Nanobody design against a spore coat protein U domain

This site asks a binder to grip a largely polar surface, where strands and loops mix lysines, aspartates, serines and threonines with few hydrophobic side chains. Polar groups must give up water to bind, so each needs a well-placed partner in return. The target is a spore coat protein U domain-containing protein from an unclassified Endozoicomonas. All structures and binding outcomes here are computed, not measured.

Target: MQLFALEDITFNTAATGDLKGSTPSCVDSNVERYEVSLDTANEFKLAAGSAPAADGIPYTLTYSQKGLTDLVWGAWGSGHLGPGVAAGDFSIDGPIGGKTCSPALDSKITVDIKEADYTGKATGSYSDTVTVVVSSK

Starting nanobody: QVQLQESGGGLVQAGGSLRLSCKASGITISRSWMTWYRQAPGKERELVALITTSGSTDTVDSVKGRFTISRDNVQNTVYLEMNNLKPEDTAVYYCNADPLSEVDEYWGQGTQVTVSS

In silico complex, binder last:
């Protein structure tokens, strides 16, 4: 089971209000149904260079597939699915096995950053790395 | 900018047929979830039919077997073929696009379908 079509999500530092961005994703697999887990290097916080994660900007990730209920991941205690928790019952859009992910795409991953969470943070470049795991059901 | 232009609505007698079109610009429909919705006077907007990026389709039970969604990726146009129309199908029909590489979804301005008894 393999994941494709993921793109980096970048925000403009001049933006105001809640920040949202998304990337498509595509799953090629020999089985039709799958679960997803989302985890991050900094526990759902954007971090500035070598700064400790405690100084980071918290965010959430949503995995969406048309016609299915969205699932949201965040830090432990956020009220969402915790880091690395496997969930969902998603289906492959298109052929099972040997799928080409251009143009057949399965899902959207959305980053959501609240204005209150980035307001007043030190100036700098903030980033995190997301790990997406797909597994057969 | 993204624009969706619906067309093909009108007045038709019960049992008749119409074909709605939604021409898109500023997005690629084959990389988008495309949906038809409808809204009757005094009612909430409801999903009618959808087509996925792979071309898989689904329709709401009340129109199943009567309505068919399709697309032409070359002309970047989505269609709704409506057969055996009933007075309860009277509504404004809206095209919706949800591009998978974008957060936002987009709406057309709608086209009126009126089915007389």

Both chains are numbered sequentially, without an antibody scheme, and mutations always refer to the binder. At the start, binder W33 in CDR1 rests against target Q65, K66, S107 and K108. CDR2 hydrogen-bonds to target D93, while CDR3 reaches target K20 to S22, L105, S107 and K108. Each round modifies the running best and is compared with it.

Round 1. L100T/E102S, both in CDR3, is predicted to destabilize the complex. Binder L100 lies against target L105 and S107, and the E102 backbone bonds to target S22 and K108. The variant cannot be placed reliably, so its contacts are unknown, but threonine plausibly offers the target leucine too little hydrophobic surface.

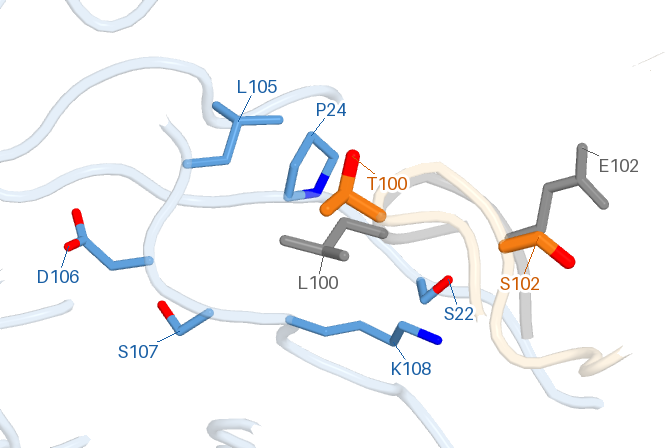
L100T/E102S laid onto the earlier pose near target S22, L105 and K108, with old side chains gray, new ones orange and target residues blue. Throughout, dashed lines are the polar contacts of just the one model drawn; the discussion ignores those that don't recur across predictions.

Round 2. With S54G/L100A, predicted binding is reduced. Glycine removes a CDR2 hydroxyl that bonds to target D93, and alanine shortens the side chain meeting target L105. Either loss could explain why no dependable pose emerges.

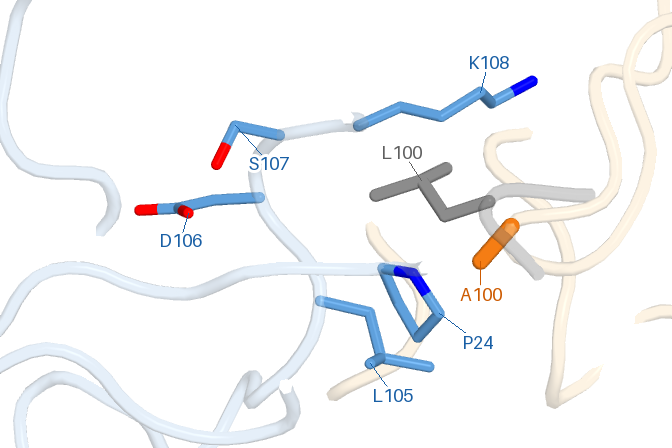
L100A beside target P24, L105 and S107.

Round 3. L100F/V103I lowers predicted binding. Binder V103, in CDR3, touches target K20 and G21 and bonds to target S22 through its backbone. Both replacements are larger hydrophobes and may fit poorly, though the pose is too uncertain to tell.

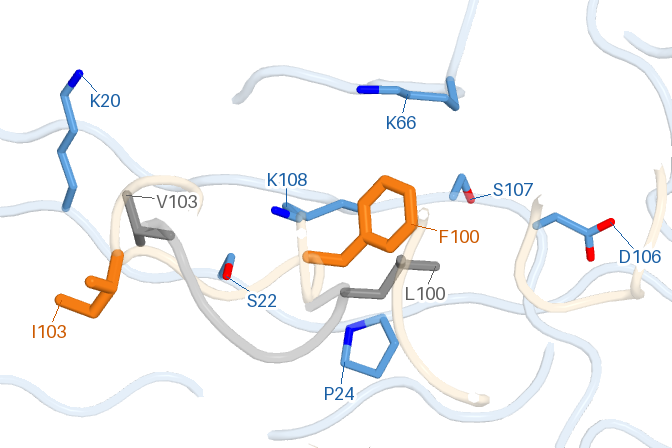
L100F/V103I laid onto the earlier pose near target K20, S22, P24 and S107.

Round 4. R31P/L100I is predicted to destabilize the complex. Binder R31 in CDR1 only grazes target L105, but proline could reshape that loop, and isoleucine moves the branch of L100 closer to the backbone. No reliable pose distinguishes these possibilities.

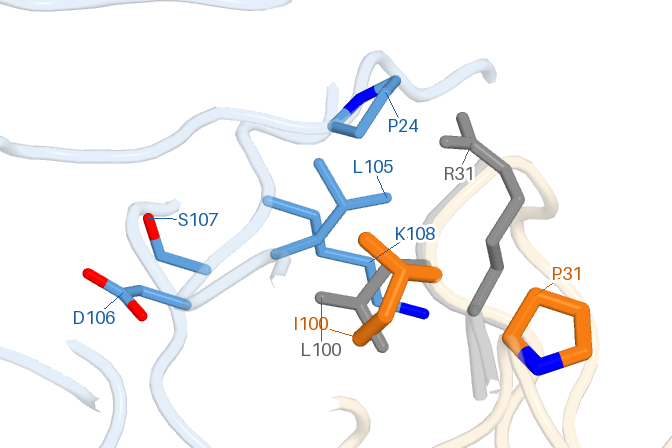
R31P/L100I near target P24, L105 and S107.

Round 5. Predicted binding is reduced by L100E/S101K. Glutamate would bring charge against hydrophobic target L105, a likely cost, while lysine replaces a CDR3 serine that just brushes target S22 and P24. The binding mode is unresolved.

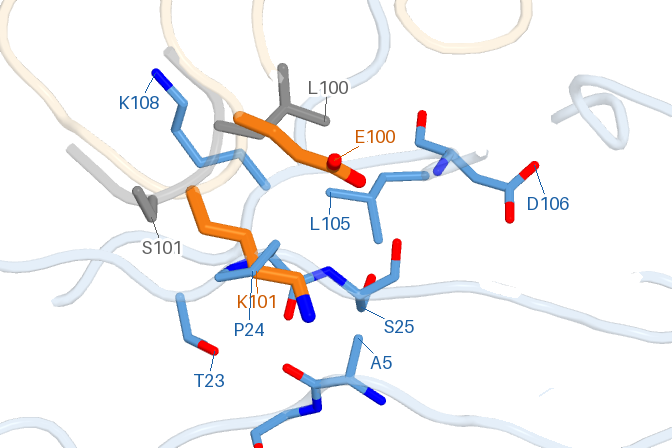
L100E/S101K laid onto the earlier pose near target T23, P24 and L105.

Round 6. S54T/L100I also reduces predicted binding, leaving no trustworthy pose. Threonine keeps a hydroxyl for target D93, and isoleucine stays hydrophobic. A second setback involving L100I suggests that shape matters beside target L105, although this mutation is never tested alone.

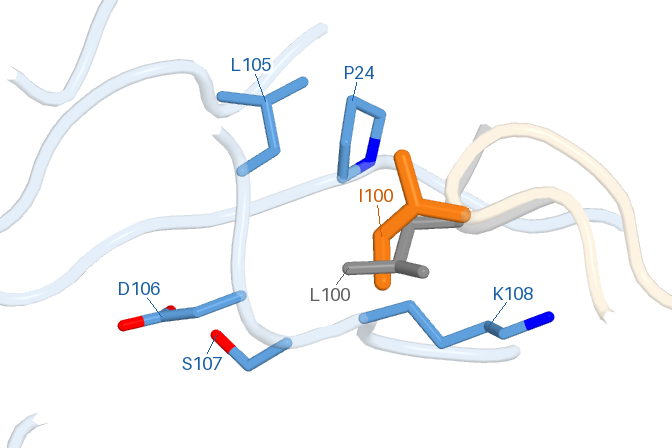
L100I beside target L105, D106 and S107.

Round 7. T53K/E102Q is predicted to destabilize the complex. Binder T53 in CDR2 hydrogen-bonds to target D93 and the target L105 backbone, and a long lysine may not fit there. Glutamine could in principle keep the backbone bonds of E102, but the variant's placement is uncertain.

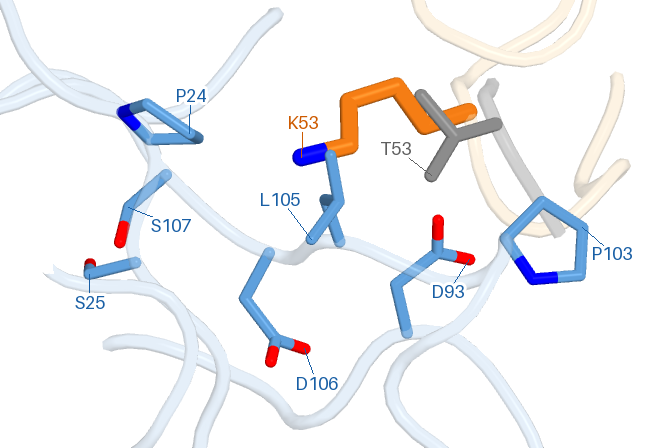
T53K laid onto the earlier pose near target D93, P103 and L105.

Round 8. D58N/V103P is predicted to stabilize the complex greatly and becomes the running best. Binder position 58, in CDR2, has no persistent target contact before or after. The new proline keeps contact with target K20 but loses the backbone bond to target S22. Elsewhere, binder L50 meets target K66, S54 meets target A104, and T53 bonds to the backbone of target P103. Proline may stiffen CDR3 in a useful shape, though removing the charge at 58 could also contribute.

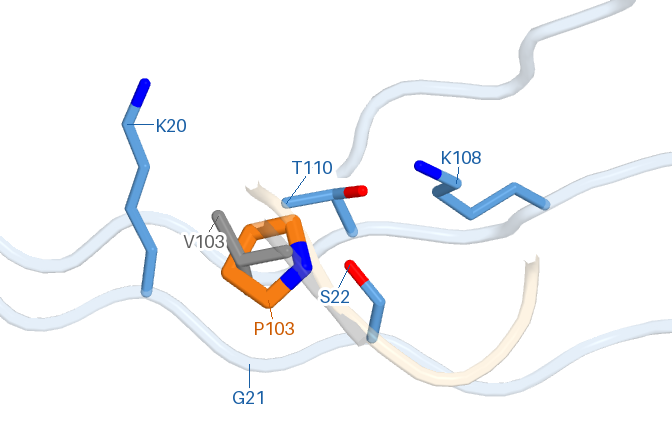
V103P beside target K20, G21 and S22.

Round 9. With T53V/L100R, predicted binding is sharply reduced and no credible pose remains. Valine lacks the hydroxyl that T53 offers target D93 and the nearby backbone. Arginine puts a bulky charge where L100 now touches target P24 and L105, which probably suits that nonpolar patch poorly.

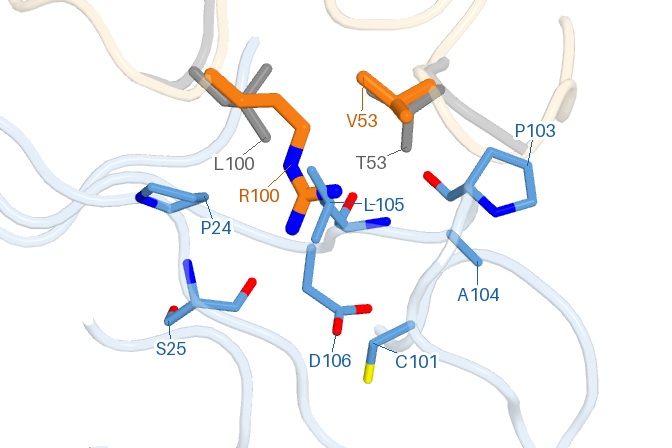
T53V/L100R laid onto the earlier pose near target P24, P103 and L105.

Round 10. T52R/T53P, both in CDR2, improves predicted binding and is carried forward. Both threonines give up hydrogen bonds to target D93. Binder R52 still touches that aspartate, without a salt bridge, and P53 trades bonds to the target backbone for contact with target L105. Binder S56 gains a hydrogen bond to target D93, while S54 keeps its side-chain bond but loses its other contacts there. The threonine hydroxyls thus appear dispensable when the loop finds alternatives.

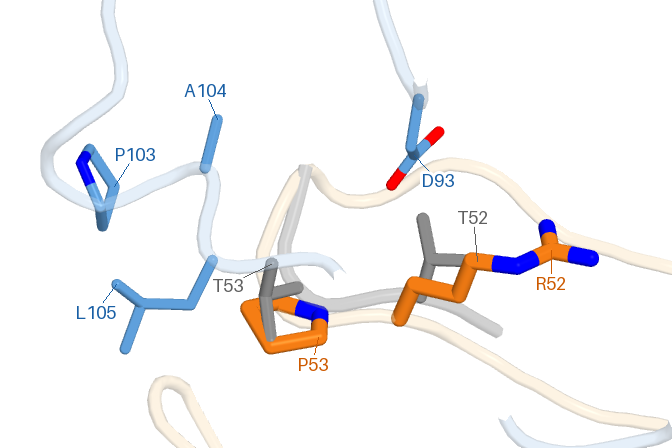
T52R/T53P beside target D93, A104 and L105.

Round 11. T35E/P103L is predicted to destabilize the complex severely. Binder T35 in CDR1 lies at the edge of contact with target K66, so glutamate could in principle pair with it, but no reliable pose supports this. Leucine removes the proline ring from target K20 and G21 and may loosen CDR3.

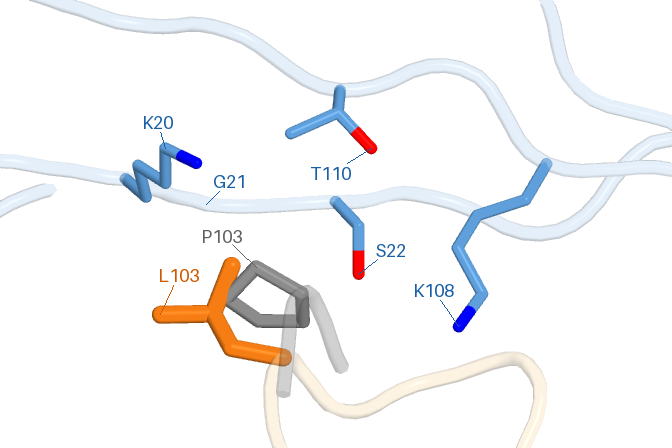
P103L beside target K20, G21 and S22.

Round 12. Predicted binding is greatly reduced by W33G/L100P. Binder P100 retains the leucine's contacts with target P24, L105 and D106, whereas G33 keeps only a faint touch on target K66. Binder T35, L50 and R52 find new contacts, but the D98 salt bridge and L50 contact with target K66 disappear, as does the P53 contact with target L105. Losing the broad tryptophan surface is the likelier cause.

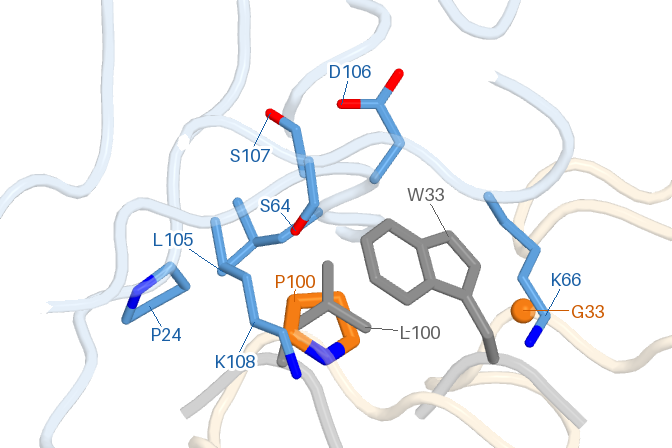
W33G/L100P near target P24, K66, L105 and K108.

Round 13. D98E/P103A, both in CDR3, reduces predicted binding. Glutamate preserves the salt bridges to target K66 and K108, though its close contact shifts from the former to the latter. Alanine touches target K20 but not G21, and binder R52 leaves target D93. With charge pairing intact, poorer fit or a more flexible loop may be responsible.

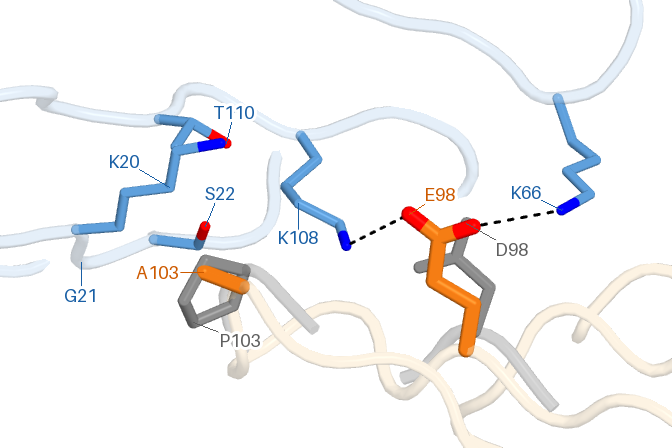
D98E/P103A near target K20, G21, K66 and K108.

Round 14. S54E/S101I is predicted to destabilize the complex strongly, and its pose is indeterminate. Binder S54 bonds to target D93 and touches target A104, so glutamate would probably be repelled by the aspartate. Isoleucine adds bulk near target S22 and P24.

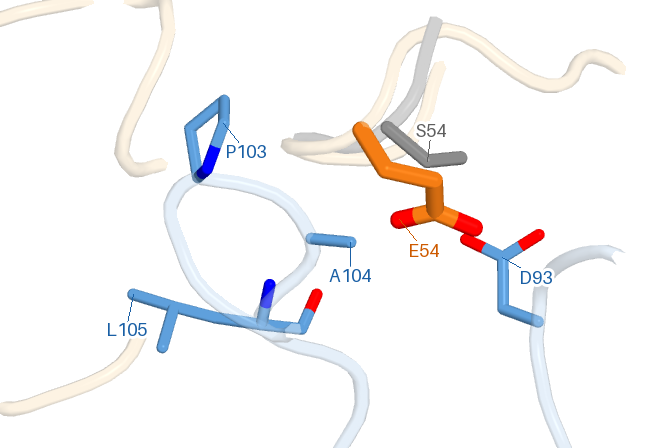
S54E laid onto the earlier pose near target D93, A104 and L105.

Round 15. S101R/P103K cuts predicted binding steeply. The model cannot settle on a placement, but two positive charges enter CDR3, one replacing the proline against target K20. Repulsion and lost rigidity are both plausible.

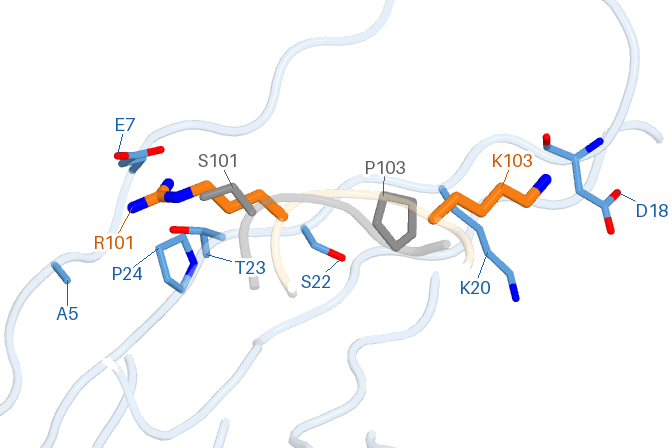
S101R/P103K laid onto the earlier pose near target K20, S22 and P24.

Round 16. With S54K/N96Q, predicted binding is improved, and this becomes the running best. Binder K54 forms a salt bridge with target D106, hydrogen-bonds to target T100 and the backbones of target D93 and T100, and lies along target A104 and L105. In CDR3, Q96 keeps the asparagine's hydrogen bond to target K66. Binder R52 and P53 lose their contacts with target D93 and L105, and binder E105 loses a salt bridge to target K66. The lysine's reach into an acidic, oxygen-rich spot probably outweighs these losses, though it is not tested alone.

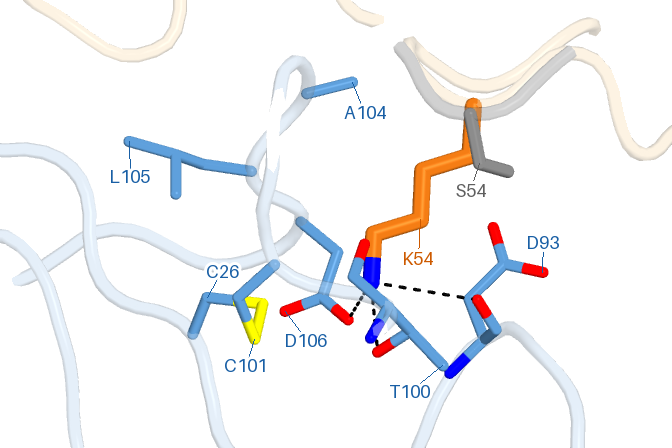
S54K beside target D93, T100, L105 and D106.

The best design overall carries T52R/T53P/S54K/D58N/N96Q/V103P. It has a confidently modelled interface and is predicted to bind far better than the start.

Final nanobody: QVQLQESGGGLVQAGGSLRLSCKASGITISRSWMTWYRQAPGKERELVALIRPKGSTNTVDSVKGRFTISRDNVQNTVYLEMNNLKPEDTAVYYCQADPLSEPDEYWGQGTQVTVSS

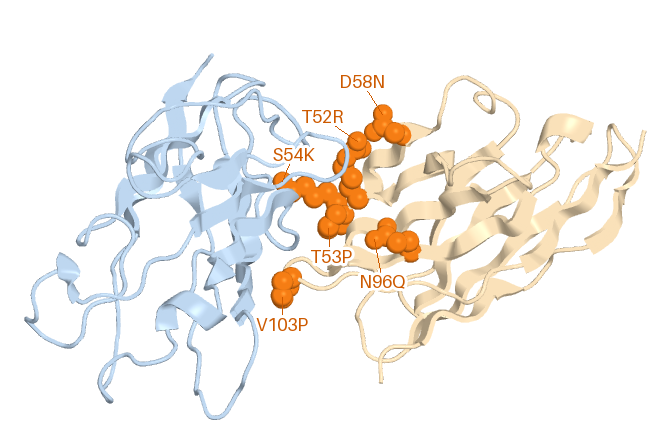
The whole final complex, with the target pale blue, the binder pale orange and side chains that differ from the start as orange spheres.

For this target, the predictions favor a long, positive side chain at binder position 54, reaching target D106 and T100, with a small hydrogen-bond donor at 56 for target D93. They favor a large aromatic at 33 across target Q65, K66, S107 and K108. Target K66 is served by binder D98 for charge, Y37 and Q96 for hydrogen bonds, and L50 for nonpolar contact. In CDR3, they favor leucine at 100 against target P24 and L105, proline at 103 against target K20 and G21, and a backbone that lets P99 and E102 bond to target K108.

The predictions argue against removing the tryptophan, placing an acid at 54, enlarging S101, or replacing L100 or the binder's P103. Because every mutation comes in a pair, these preferences for individual positions remain inferences.